# Fitting a nanobody to phenol hydroxylase P2 protein

The site on this bacterial protein poses a problem of mixed chemistry. Across its strands, loops and helices, hydrophobic side chains lie among polar and charged ones, and a binder must cover the former without stranding the latter away from water.

Target sequence: MADVSKVFLALQAVEESKAVVAAIEKDNPATVIEYDAAMVKITTPGRLTIHAQTVSDLIGREWDTQELQIILITLSGNVDEDYDHFTLFWD

Starting nanobody: QVQLQESGGGLVQAGGSLRLSCKASGITISDYFMTWYRQAPGKERELVALINIQGNTYTVDSVKGRFTISRDNVQNTVYLEMNNLKPEDTAVYYCNALDEYDFDQYWGQGTQVTVSS

Co-folded model of the target and the binder:
Amino acid sequence: MADVSKVFLALQAVEESKAVVAAIEKDNPATVIEYDAAMVKITTPGRLTIHAQTVSDLIGREWDTQELQIILITLSGNVDEDYDHFTLFWD
Amino acid sequence: QVQLQESGGGLVQAGGSLRLSCKASGITISDYFMTWYRQAPGKERELVALINIQGNTYTVDSVKGRFTISRDNVQNTVYLEMNNLKPEDTAVYYCNALDEYDFDQYWGQGTQVTVSS
């Protein structure tokens, strides 16, 4: 079993974030989600990936990772992103 | 009392550069998630760049390679270096500090950046 650090993502707790949170849960089964006041705190061992296609399927329109900048509060981890995915990781 | 004071905004021609500063008092910035946001008229506020407690940075794709966030822990100041400015970068820029433990947020009053073509 590898010893992994957790990555962290905080999103605004607004209607626009619900599909993104659902997509994260669907595609990242080890994710822990906590709600606080105005934010959603998301912690995942090692690696967290947001797939734009999963979000798009949930909201019924094309969604790309550039839309994250409206709801993103903060993060911890190295970022690998492209039009179709947003990945936080430590290695 | 916590205060965040932005400065360095102004009017600049497209292709130009600006350096925004966020001077903090009442907090030690190295203990906080520090973030720059912007809000253009008629649009929602959006994250531009952040520097986390560990000093790792993230810059959104629309300004990647053009904007750089940094901090000076001695001066207790966060910076946003903005290069190759475009008219779509026109907005009020806000500094934000987020407490890691209780997630309290502090906001500056903002500084206007206007990029003319």

Numbering runs sequentially along each chain, without an antibody scheme. All structures and outcomes here are computed, not measured. The starting nanobody, which has no reliable modelled pose, is our initial working design, and each round tests one substitution against the best so far.

## Round 1: position 50

With L to A at position 50, in CDR2, the nanobody is predicted to bind more loosely. Neither version docks convincingly, so contacts cannot explain the difference. L50 stays.

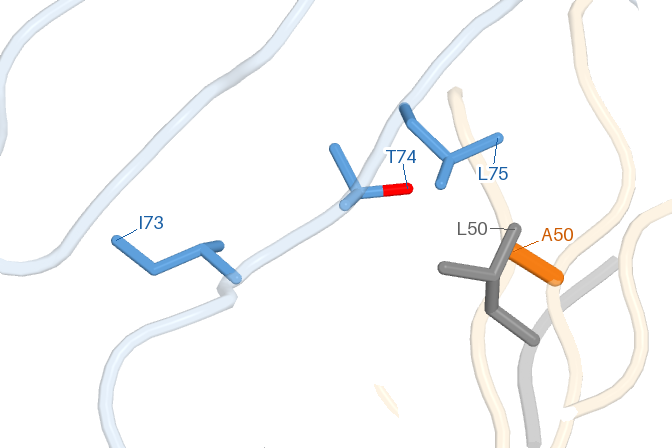
L to A at position 50 near target I73, T74 and L75, with the old side chain gray, the new one orange and target residues blue. Dashes in these pictures mark polar contacts in a single prediction; a bond that most other predictions lack is treated as absent in the text.

## Round 2: position 58

Our calculations indicate that Y to H at position 58, also in CDR2, disfavors complex formation. Again there is no dependable pose to interpret, and we keep Y58.

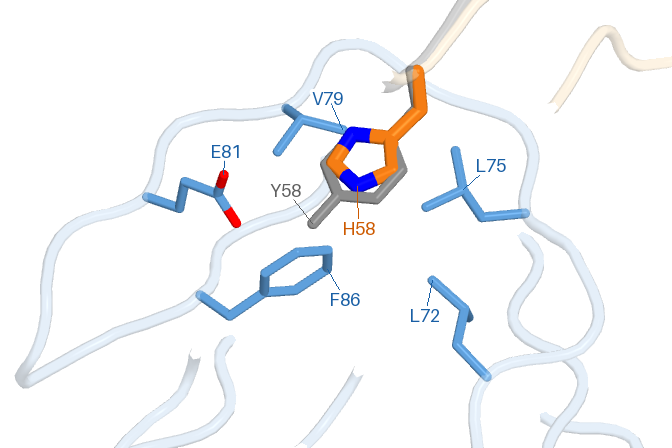
Y to H at position 58, with target L72, L75, V79, E81 and F86.

## Round 3: position 52

Introducing N to Q at position 52 greatly improves the predicted grip. A credible pose now appears, with this CDR2 glutamine lying against target L75 and S76 and hydrogen bonding to the backbone of G77. One extra methylene plausibly brings the amide within reach. Q52 enters the working design.

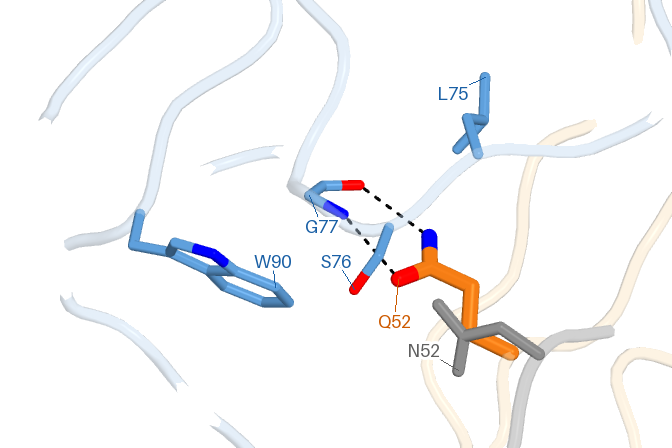
N to Q at position 52, with target L75, S76, G77 and W90.

## Round 4: position 58

The variant with Y to F at position 58 is expected to bind on par with the working design. Both rings contact target L72, L75, V79 and F86, but phenylalanine gives up the contact and hydrogen bond with E81. The hydrophobic packing apparently matters more than the hydroxyl. Y58 remains.

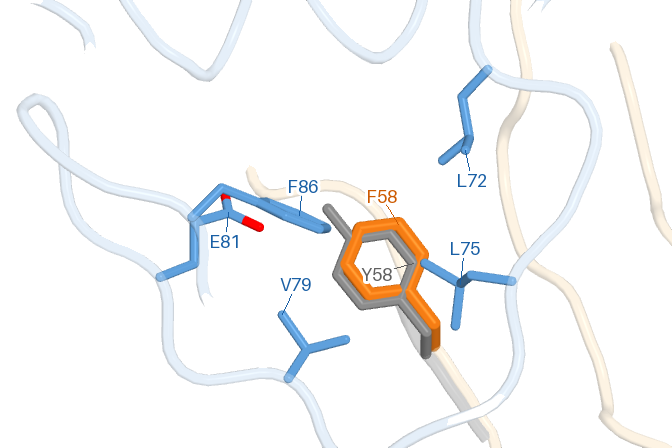
Y to F at position 58, with target L72, L75, V79, E81 and F86.

## Round 5: position 33

In the calculations, F to W at position 33, in CDR1, favors the complex. Phenylalanine rests against target F8, T74 and S76. Tryptophan keeps the F8 and T74 packing and hydrogen bonds to S76 and the L75 backbone, although binder Q54 loses its own bond to S76. An aromatic ring with polar bonding capacity seems to suit this partly polar patch. We carry W33 forward.

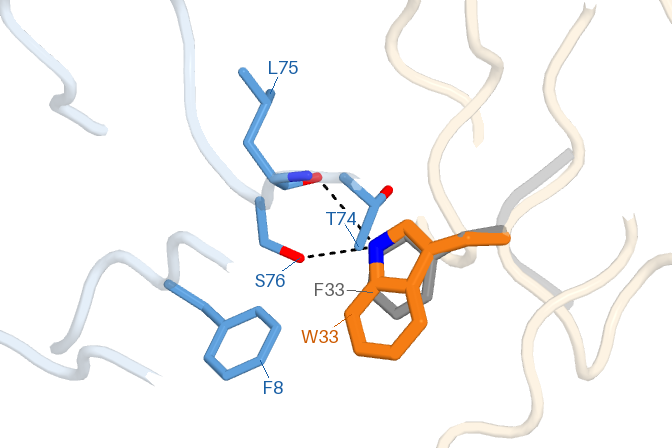
F to W at position 33, with target F8, T74, L75 and S76.

## Round 6: position 58

Putting Y to P at position 58 into the working design sharply loosens its modelled grip. No trustworthy pose survives. Proline cannot replace tyrosine's broad hydrophobic contact or its bond to target E81, and may also distort the binder's backbone. It is dropped.

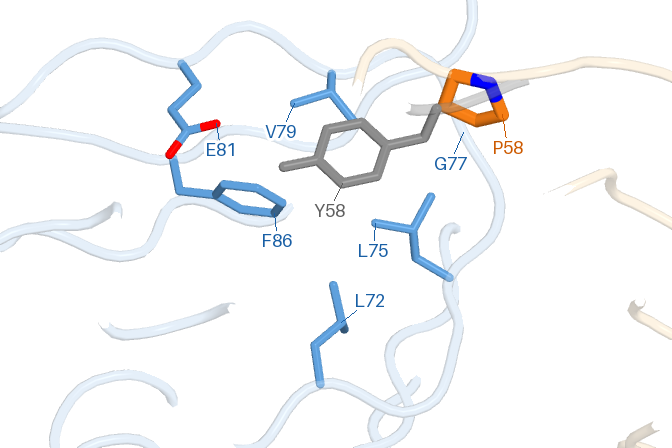
Y to P at position 58, with target L72, L75, G77, V79, E81 and F86.

## Round 7: position 52

With Q to R at position 52, predicted binding is far looser. The model no longer settles on a pose. Arginine is probably too long, or too costly to bury, where glutamine meets the target's G77 backbone. Q52 stays.

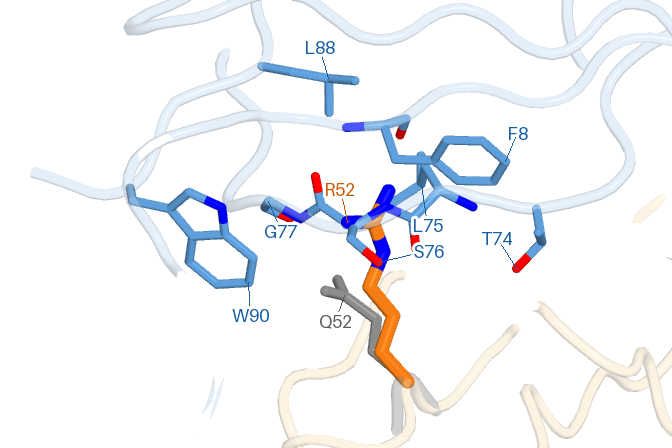
Q to R at position 52, laid onto the earlier design's pose, with target F8, T74, L75, S76, G77, L88 and W90.

## Round 8: position 58

We calculate that Y to W at position 58 favors complex formation. Tryptophan retains the packing against target L72, V79 and F86 and a hydrogen bond to E81, while trading L75 for Q69. Binder D61 gains contact with target Q66 and a backbone hydrogen bond to Q69, while binder Y37 loses its bond to the target's I73 backbone. The larger ring may help by reseating the nanobody toward the helical residues. W58 is adopted.

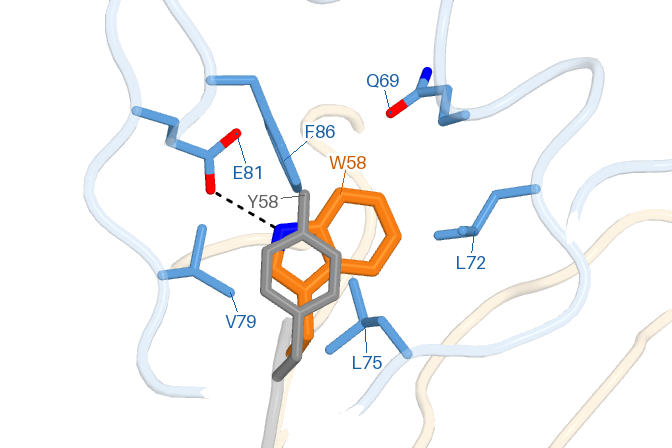
Y to W at position 58, with target Q69, L72, L75, V79, E81 and F86.

## Round 9: position 103

Making F to V at position 103, in CDR3, severely weakens the predicted hold. Phenylalanine lies against target F8, M39 and K41, whereas the valine variant cannot be placed reliably. A short, branched side chain presumably fails to span those three. We retain F103.

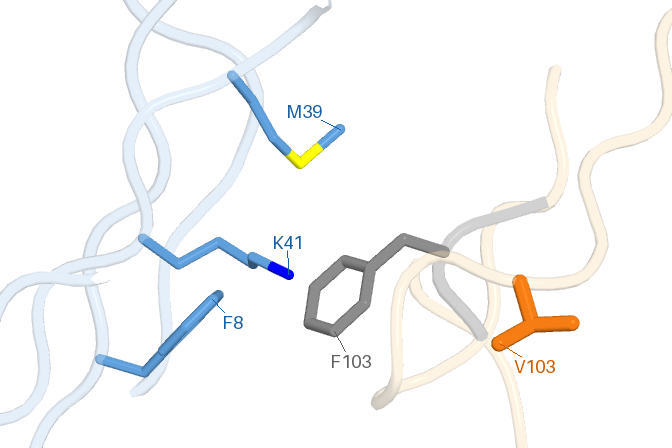
F to V at position 103, laid onto the earlier design's pose, with target F8, M39 and K41.

## Round 10: position 103

The variant with F to K at position 103 is expected to bind much more loosely. It too lacks a convincing pose. Lysine has length but no flat face, and would bring positive charge near target K41. It is discarded.

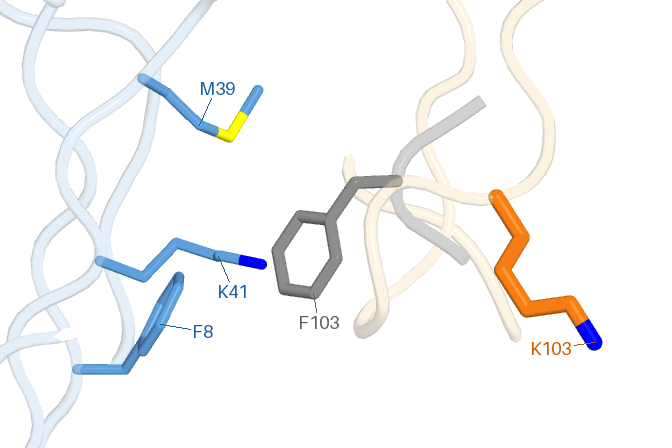
F to K at position 103, laid onto the earlier design's pose, with target F8, M39 and K41.

## Round 11: position 52

Our calculations show Q to N at position 52 strongly disfavoring the complex. Restoring the original residue abolishes the reliable pose, even with both tryptophans present. With arginine also unsuitable, this suggests that the target's G77 backbone calls for a neutral group at glutamine's reach. Q52 is kept.

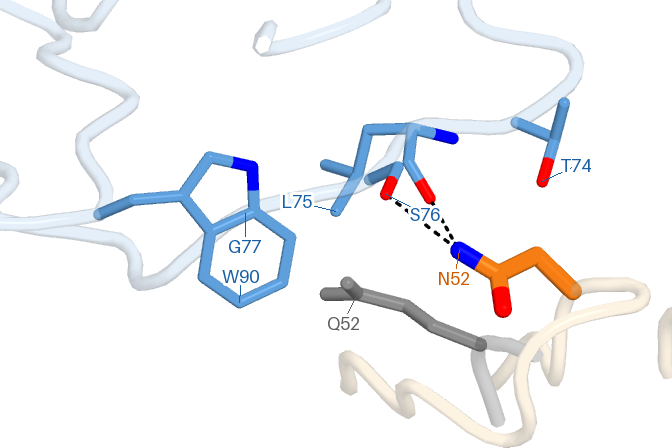
Q to N at position 52, with target T74, L75, S76, G77 and W90.

## Round 12: position 50

Introducing L to S at position 50 greatly loosens the modelled grip. Leucine contacts target L75, while serine leaves the docking uncertain. Alanine also fared worse, so hydrophobic bulk seems to be needed here. L50 stays.

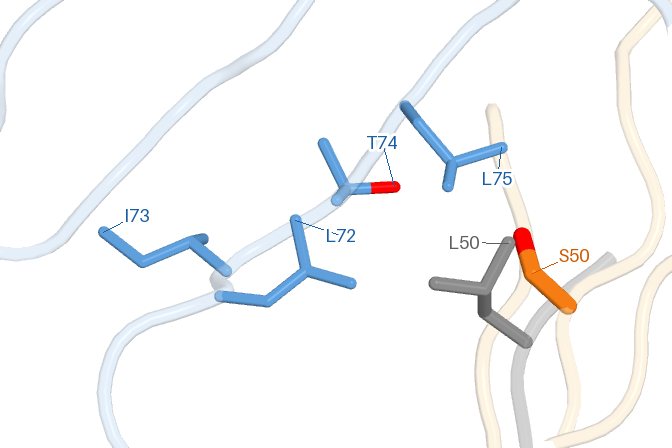
L to S at position 50, with target L72, I73, T74 and L75.

## Round 13: position 103

With F to L at position 103, binding is predicted to be far weaker. A pose persists, but leucine touches target D36 and M39, abandoning F8 and K41. Other contacts rearrange: binder E46 and Y37 gain hydrogen bonds, while W33 loses its bond to target S76, and binder W58 and D61 lose interactions with target Q69. Hydrophobicity alone appears insufficient, pointing to the aromatic ring's size and shape. F103 remains.

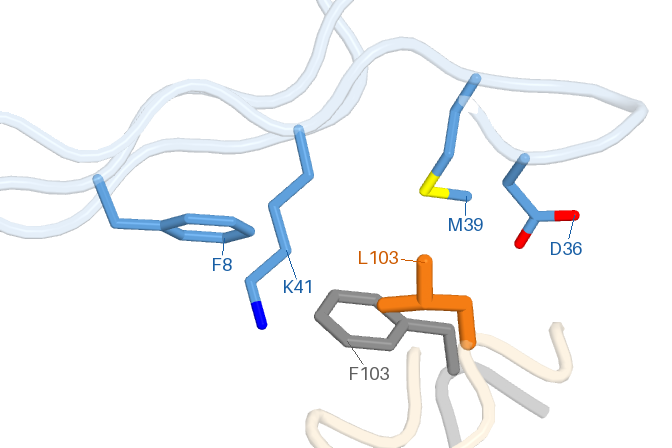
F to L at position 103, with target F8, D36, M39 and K41.

## Round 14: position 56

By our calculations, N to L at position 56, in CDR2, favors association. Asparagine hydrogen bonds to target N78, whereas leucine packs against both N78 and W90. Covering part of that indole is plausibly worth more than a hydrogen bond that water could equally supply. L56 joins the working design.

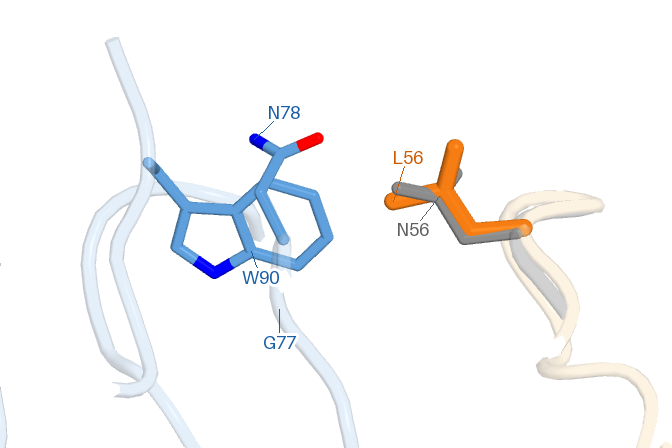
N to L at position 56, with target G77, N78 and W90.

## Round 15: position 54

Making Q to S at position 54, in CDR2, leaves the predicted grip essentially unchanged. Glutamine contacts target A2 and W90 and, in the current model, again hydrogen bonds to S76. Serine only grazes W90, so those interactions seem dispensable. With nothing gained, Q54 stays.

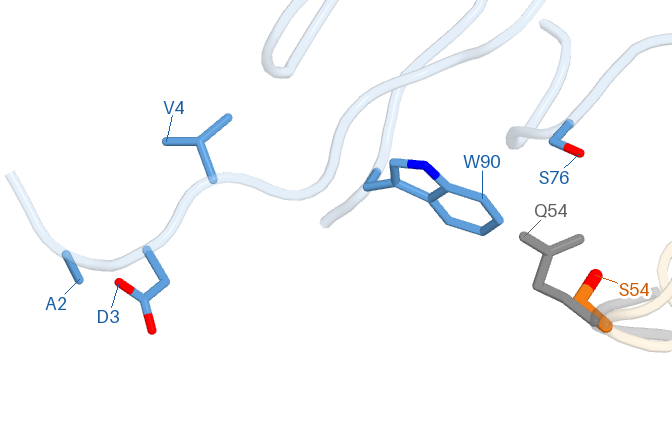
Q to S at position 54, with target A2, D3, V4, S76 and W90.

## Round 16: position 54

The variant with Q to M at position 54 is expected to bind far more loosely. Methionine contacts target V4 and W90 and lacks the S76 bond, but serine lacks that bond too, without penalty. Elsewhere, binder L56 leaves target N78 and binder D61 loses its bond to target Q69, while binder Y37 and E46 gain hydrogen bonds. The long nonpolar side chain may shift the whole pose, though the contacts do not settle the cause. We keep Q54.

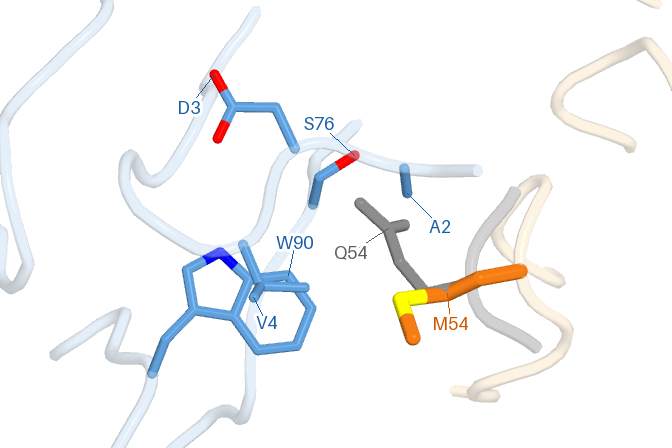
Q to M at position 54, with target A2, D3, V4, S76 and W90.

## What this target wants

The best design overall comes from round 14 and carries four substitutions: W33, Q52, L56 and W58. It has a confidently modelled interface and is predicted to bind far better than the start.

Final nanobody: QVQLQESGGGLVQAGGSLRLSCKASGITISDYWMTWYRQAPGKERELVALIQIQGLTWTVDSVKGRFTISRDNVQNTVYLEMNNLKPEDTAVYYCNALDEYDFDQYWGQGTQVTVSS

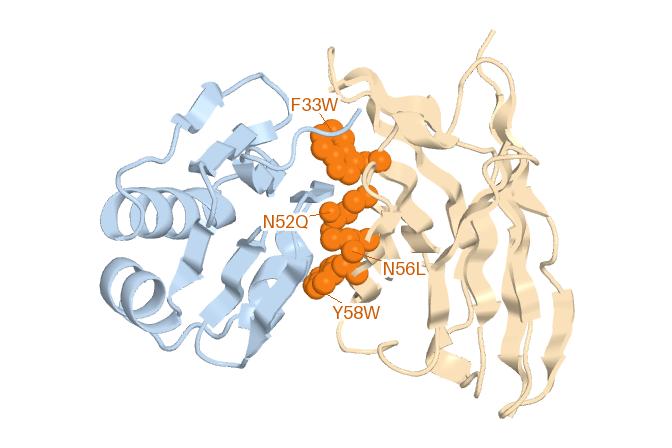
The whole final complex, with the target pale blue, the binder pale orange and side chains that differ from the start as orange spheres.

The predictions favor a binder that combines hydrophobic packing with well-placed hydrogen bonds along the target's L72 to E81 stretch. At binder position 52 they prefer glutamine, reaching the target's G77 backbone. Three binder aromatics stand out: W33 against target F8 and T74, with bonds to L75 and S76; W58 over target L72, V79 and F86; and F103 across target F8, M39 and K41. Leucines suit binder positions 50 and 56, covering target L75 and W90 respectively, while position 54 accepts polar glutamine or serine.

Binder L47, V60, D61 and L98 add contacts, and binder K64 forms a salt bridge with target E81, but their importance is untested. The predictions argue against shrinking position 50, asparagine or arginine at 52, methionine at 54, proline or histidine at 58 (the latter tested only without a reliable pose), and giving up the aromatic ring at 103.